# Mutating a minibinder against ribosomal protein uS5

The target is small ribosomal subunit protein uS5 from Bacteria candidate phyla.

Target sequence: MIGKDKKRGFKGAPKREQPEFEQNIVEISRVTRVMAGGKRLSFRACVVIGDRKGRVGLGVAKAKDVPMAVQKAVKQAEKSLIKVGLREGTITHEVKAKFGSARILLKPAPVGTGIISGGAVRIVLELAGIENIVSKIFGTNNKINNIKATLQALSSLKKSRFSKKDLKKEEKPVAKEKKEEK

Starting binder sequence: HHMSSAERMKELYPFLRKSKKAKRQLLRLMKKMLKEMKRDGDDPEDIRKLREFYEAFKRLFNQ

Modelled complex:
Amino acid sequence: MIGKDKKRGFKGAPKREQPEFEQNIVEISRVTRVMAGGKRLSFRACVVIGDRKGRVGLGVAKAKDVPMAVQKAVKQAEKSLIKVGLREGTITHEVKAKFGSARILLKPAPVGTGIISGGAVRIVLELAGIENIVSKIFGTNNKINNIKATLQALSSLKKSRFSKKDLKKEEKPVAKEKKEEK
Amino acid sequence: HHMSSAERMKELYPFLRKSKKAKRQLLRLMKKMLKEMKRDGDDPEDIRKLREFYEAFKRLFNQ
């Protein structure tokens, strides 16, 4: 069983099969640190990591130089991995989440749809290993908040034993949208 | 622990070596930031430090 000690990701390190995480450096920003002697420059890095097999995580960290900020962000992401319940390359059911002003809707999609997603949300879905999904972003364009909302939605997925029936039921009423009032 | 730029780069290298996308992203983001810092009149010492790291990182992935 491949995933016995991998639920926490990084803690599966004793095995030589520790998964290699792909990373995506979403954003690097300058941040001003105020001190008694004036302002000092720092950097903030936002990184998403994933194994394309259901594990994905976000790290946001600050440091005095760019490589340190990225390194810290990667380590933080490894500590915050979630595991996404995937079924046939998609999620099991429709989910919503919000973080701040970011609001995300994720819908399962049949094989061949691909990832229909905007910007930063797409990064999370790709690294999680999702092959087919439809997402909609509401509210803000803030990349970090959209990623956080997406992770919250993915982590709230139920590993339902009835996923097959529920998936068909939800998609059939919505899949009849192929009536598609374009 | 105090890590040099070369040591920090080695810690990043395993992750970035297997992702040409992440390597390209970091190079692009650093290059963009250097241009913005020069335009905005940032401290020349801060610009120099970032440029030195940028050039070292770029050389690592051109070998």

All structures and binding effects described here are computed predictions, not experimental measurements.

## Candidate 1

F15->L/L16->V/M37->R alters two binder helices. In helix 1, F15 contacts target Q23 and V74, with a backbone hydrogen bond to Q23, which L16 only grazes. In helix 2, M37 lies against target R30.

With these mutations, the binder is predicted to bind far less avidly, so the starting design remains the parent sequence. No reliable pose emerges, and the loss cannot be assigned to any one mutation.

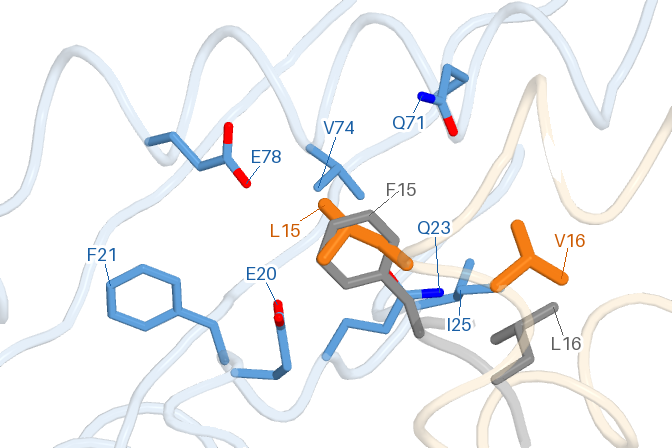
F15->L/L16->V near target Q23, I25, Q71 and V74, with old side chains gray, new ones orange and target residues blue. Here and below, any dashes link polar atoms that lie close in one sampled model; the discussion ignores those that don't recur across predictions.

## Candidate 2

R8->G/M33->A/K38->I replaces R8, which forms a salt bridge with target D65, and M33, which rests on target I28, S29, R30 and F43. Binder K38 has no stable partner.

The predicted result is a poorer binder than the parent sequence, which is retained. The candidate cannot be placed with confidence. Trimming two contacting side chains plausibly costs both charge pairing and packing.

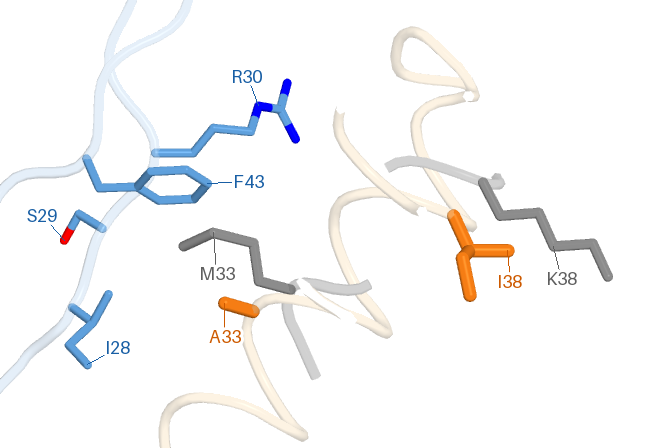
M33->A/K38->I with target I28, S29, R30 and F43.

## Candidate 3

R8->K/K18->R/D46->A changes three charged binder residues. R8 pairs with target D65, loop residue K18 touches target E20, and D46 in helix 3 meets target L41.

Applied to the parent sequence, the set is roughly binding-neutral in the model and is not adopted. K8 keeps the salt bridge, R18 adds one to target E20, and A46 loses contact. These changes may offset one another, or each may matter little.

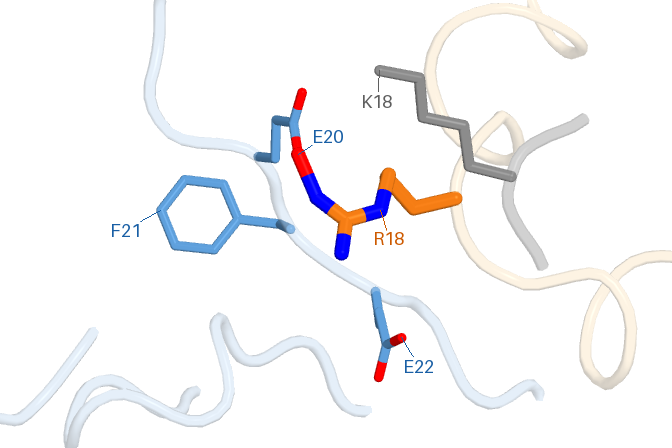
K18->R beside target E20, F21 and E22.

## Candidate 4

K18->N/F53->H replaces the loop lysine next to target E20 and a helix 3 phenylalanine resting on target P67.

The pair improves predicted binding, and this candidate becomes the parent sequence. N18 only brushes target Q18, while H53 lies against target D65 and binder F57 picks up target P67. A polar ring may suit the neighborhood of an aspartate, although neither mutation is tested alone.

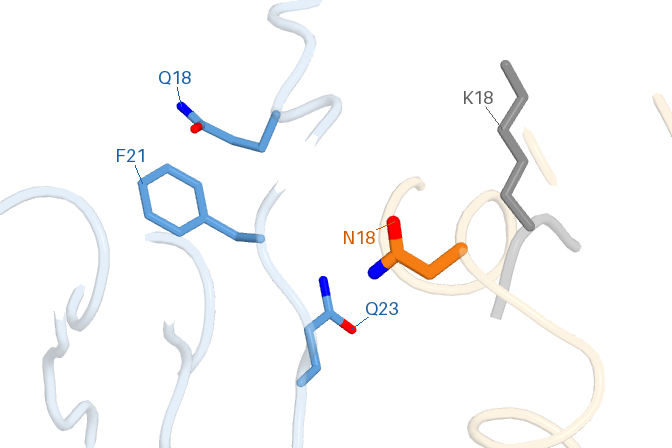
K18->N near target Q18, F21 and Q23, with the old binder superimposed on the new pose.

## Candidate 5

F15->L/L16->F changes adjacent helix 1 residues. In the current parent sequence, F15 contacts target P67, V70 and Q71, while L16 makes no lasting contact.

Per the model, the pair probably boosts affinity, and both mutations are carried forward. L15 meets target Q71 and V74 and makes a backbone hydrogen bond to Q23. F16 reaches target Q23, I25 and V70. Binder M9 gains contact with target P67 as binder F57 loses it. Because candidate 1 also contains L15, the difference may lie in a large ring at position 16 spanning the target's strand and helix, though the two candidates differ elsewhere too.

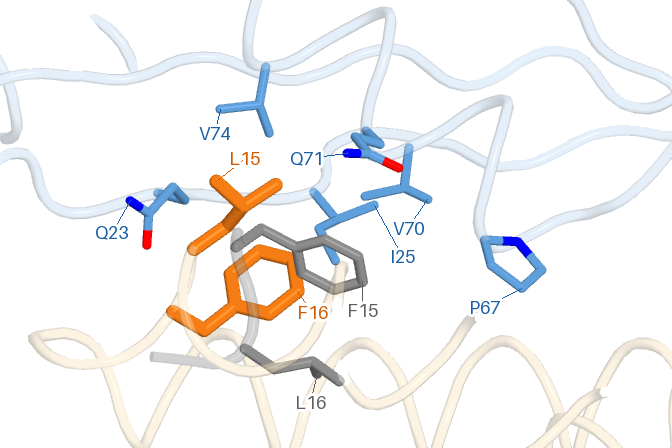
F15->L/L16->F among target Q23, I25, V70, Q71 and V74.

## Candidate 6

D42->M/H53->R replaces a loop aspartate paired with target R30 and the histidine, which now sits on target P67.

With these mutations, the modelled binder may well bind less avidly, and the parent sequence stands. M42 touches target L41 and R53 forms a salt bridge with target D65, but binder R8 loses its own bridge to D65. One new charge pair probably fails to repay the loss of the established ones.

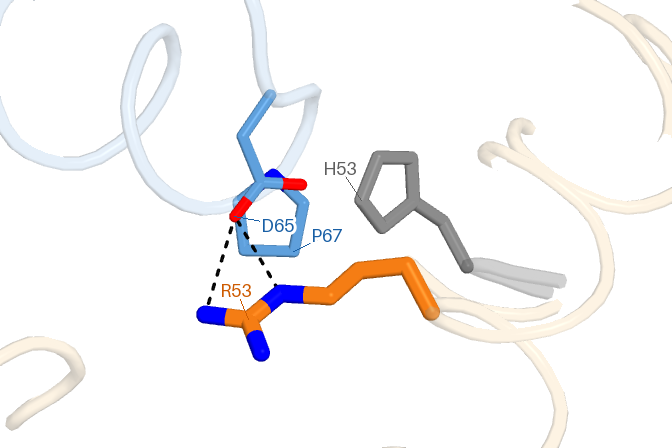
H53->R beside target D65 and P67.

## Candidate 7

D40->E/L50->Y enlarges D40, a helix 2 partner of target R30, and L50, which contacts target V66 from helix 3.

The prediction is a far poorer binder than the parent sequence, so both are dropped. E40 preserves the salt bridge and Y50 reaches target F43 and V66, yet binder M9, L12 and F16 lose target P67, V70 and I25, respectively. The bulky tyrosine may disturb the seating of helix 1 from across the interface.

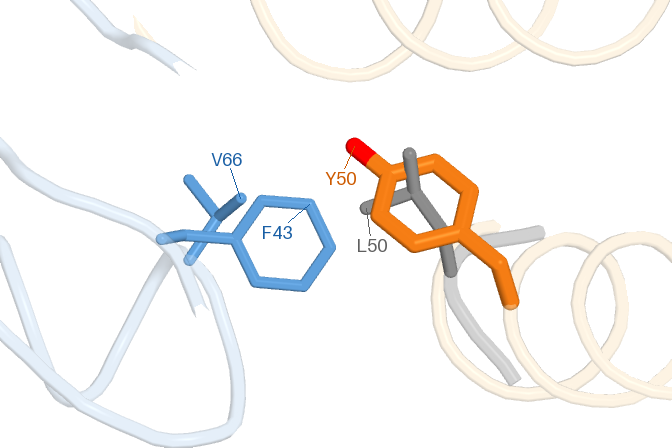
L50->Y against target F43 and V66.

## Candidate 8

R8->P/L15->V affects helix 1. R8 pairs with target D65 and touches P67, while L15 contacts target Q71 and V74 and has a backbone hydrogen bond to Q23.

Applied to the parent sequence, the pair is predicted to disfavor binding and is not kept. P8 has no stable contact, and V15 only rests on target Q23. Proline and valine both suit helices poorly, which may compound the lost contacts.

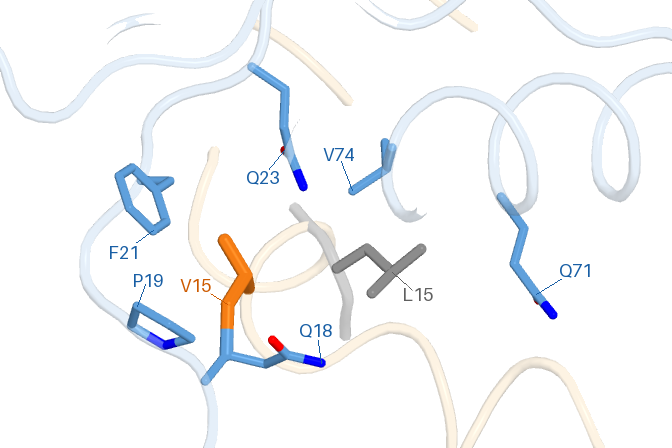
L15->V near target Q23, Q71 and V74.

## Candidate 9

E11->T/F16->T replaces E11, which grazes target Q71, and F16, which lies across target Q23, I25 and V70.

The mutations weaken computed binding, leaving the parent sequence unchanged. Neither threonine holds a contact, the pose shifts, and binder R8 and L12 lose target D65 and V70, respectively. Removal of the ring is the likelier cause, since E11 is peripheral.

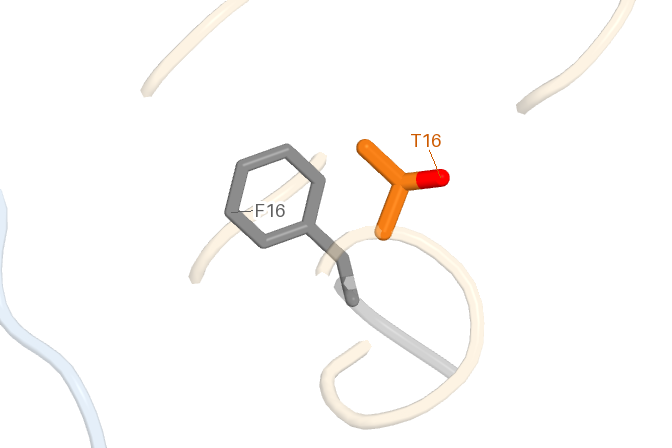
F16->T with the old binder overlaid on the new pose and no target residue near enough to draw.

## Candidate 10

L26->M/M33->D/D46->V changes residues facing the target's strands. L26 contacts target I25, M33 covers target I28, S29, R30 and F43, and D46 touches target L41.

Per the model, the set probably lowers affinity sharply, and it is discarded. No dependable pose is found. A carboxylate beside the nonpolar target I28 and F43 is a plausible cause, despite the nearby R30, but the other mutations may contribute.

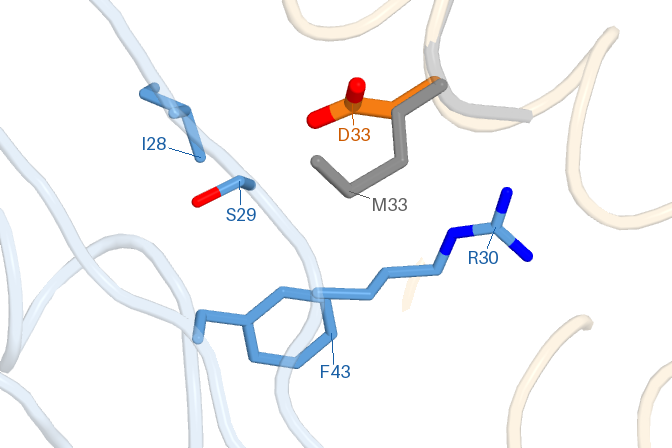
M33->D near target I28, S29, R30 and F43, with the candidate superimposed on the earlier design's pose.

## Candidate 11

R8->Q/L29->F/D46->L places a mutation in each helix. R8 engages target D65 and P67, L29 rests on target I25 and I28, and D46 meets target L41.

The sequence containing these mutations is predicted to bind more tightly and becomes the parent sequence. Q8 hydrogen-bonds to target D65 and still touches P67, so a salt bridge from this position appears dispensable. F29 extends along target I25, V26, E27 and I28, and L46 gives target L41 a nonpolar partner. Broader strand coverage and better-matched packing could both help.

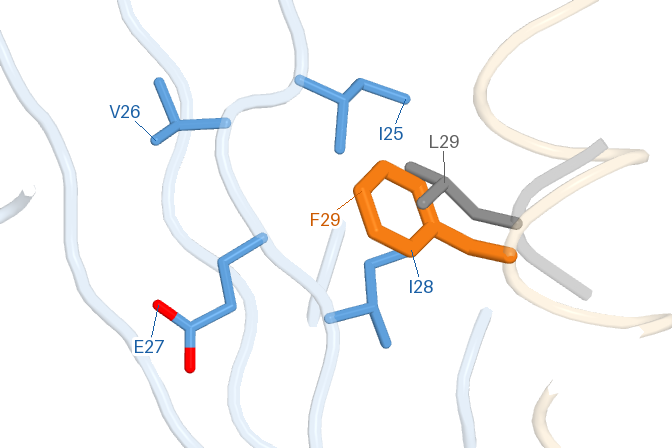
L29->F along target I25, V26, E27 and I28.

## Candidate 12

M33->L/L50->T/F61->M replaces M33, on target I28, S29, R30 and F43, and L50, on target V66. F61 in helix 3 has no persistent contact.

With these mutations, the binder is expected to bind more avidly, and all three enter the parent sequence. L33 keeps the methionine's partners, T50 only skims target F43 and V66, and M61 stays unengaged. Binder L46 now reaches target F43, and binder K49 pairs with target D65. A smaller residue at position 50 may let helix 3 settle, consistent with the tyrosine result in candidate 7, though its effect is not isolated.

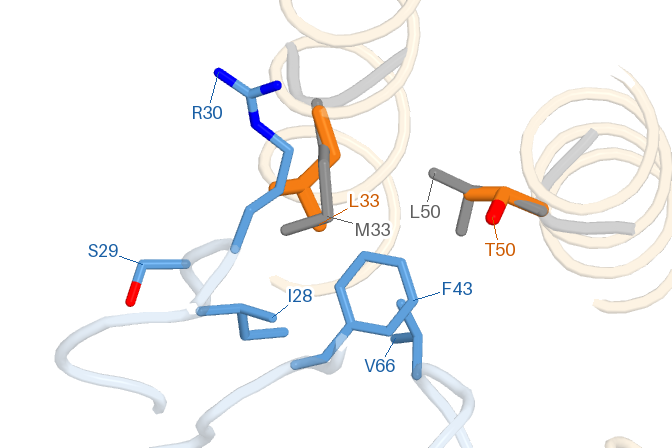
M33->L/L50->T near target I28, R30, F43 and V66, with the old binder overlaid on the new pose.

## Candidate 13

F16->Q/F29->V/R39->L replaces F16, on target Q23, I25 and V70, and F29, on target I25 through I28. R39 in helix 2 sits near the similarly charged target R30.

The computed outcome is a much poorer binder than the parent sequence, which stays in place. Q16 and L39 make no stable contact, V29 reaches only target E27 and I28, and binder L15 and S19 lose their hydrogen bonds to target Q23. Losing both rings apparently outweighs any relief from charge repulsion.

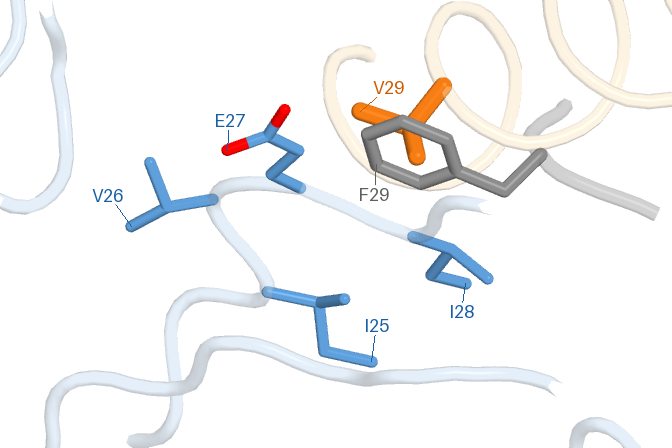
F29->V beside target I25, V26, E27 and I28.

## Candidate 14

Q8->R/F29->L/H53->Y restores two starting residues and enlarges a third. Q8 and H53 both contact target D65 and P67, and F29 spans target I25 through I28.

Applied to the parent sequence, the set disfavors modelled binding and is not adopted. R8 touches target P67 without pairing with D65, and L29 covers only target I25 and I28. Y53 hydrogen-bonds to target D65, but binder K49 and E36 lose their salt bridges to target D65 and R30. Reduced strand coverage and lost charge pairs may share responsibility.

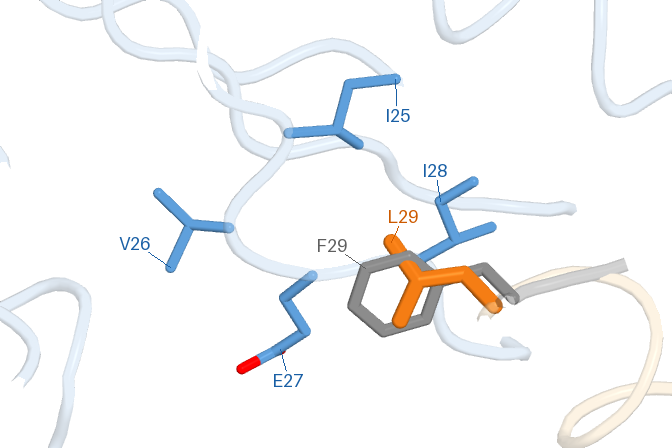
F29->L beside target I25, V26, E27 and I28.

## Candidate 15

L15->F/N18->I replaces L15, which engages target Q23, Q71 and V74, and N18, which now hydrogen-bonds to the backbone of target P19.

The pair greatly weakens predicted binding, and the parent sequence is retained. F15 scarcely reaches target Q71, I18 lies against target Q23, and binder L12 loses target V70 and Q71. A second ring beside binder F16 may crowd helix 1, while the isoleucine side chain cannot replace the asparagine's hydrogen bond.

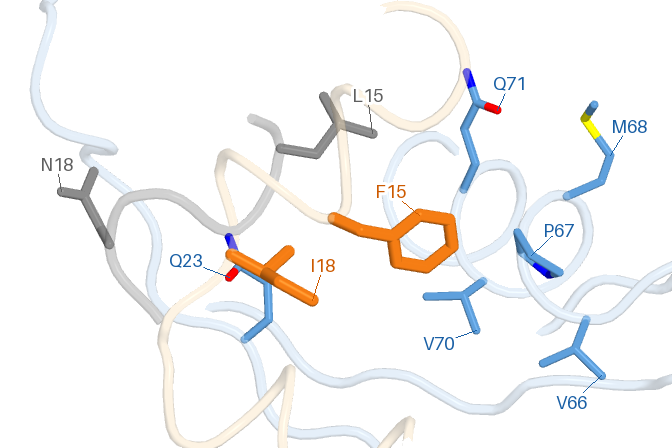
L15->F/N18->I near target Q23, P67, V70 and Q71, with the old binder superimposed on the new pose.

## What the predictions favor

Candidate 12 is the best design overall, with a confidently modelled interface and far better predicted binding than the start. It carries R8->Q/F15->L/L16->F/K18->N/L29->F/M33->L/D46->L/L50->T/F53->H/F61->M.

Final binder sequence: HHMSSAEQMKELYPLFRNSKKAKRQLLRFMKKLLKEMKRDGDDPELIRKTREHYEAFKRLMNQ

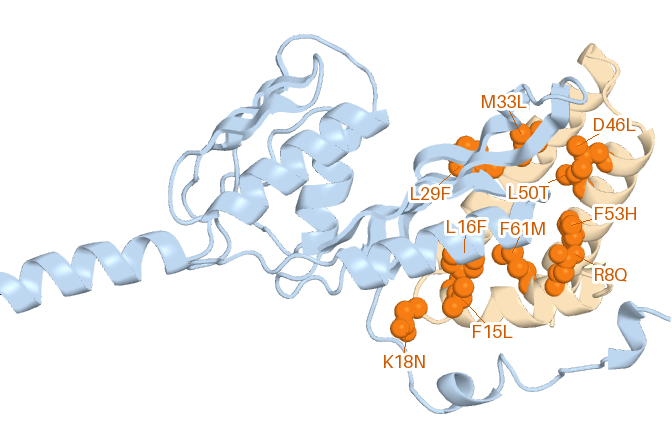
The final complex, with the target pale blue, the binder pale orange and side chains that differ from the start as orange spheres.

Because every candidate combines mutations, preferences at single positions are inferences. The predictions favor an extended nonpolar face, with phenylalanine at binder position 16 bridging target I25 and V70, and another at 29 lying along target I25 through I28. Leucines at 12 and 15 cover the target helix from P67 to V74, and leucines at 33 and 46 cover target I28, L41 and F43.

Polar partners are favored around this face. Binder Q8, K49 and H53 surround target D65, and the acidic binder residues E36, D40 and D42 pair with target R30. The backbone of binder L15, together with N18, S19 and Q25, supplies hydrogen bonds along target P19 to I25.

The predictions argue against small or polar residues at binder position 16, smaller side chains at 29, alanine or aspartate at 33, and glycine or proline at 8. They also disfavor a bulky ring at 50, or at 15 alongside F16, and new contacts from position 53 to target D65 that come at the expense of existing salt bridges.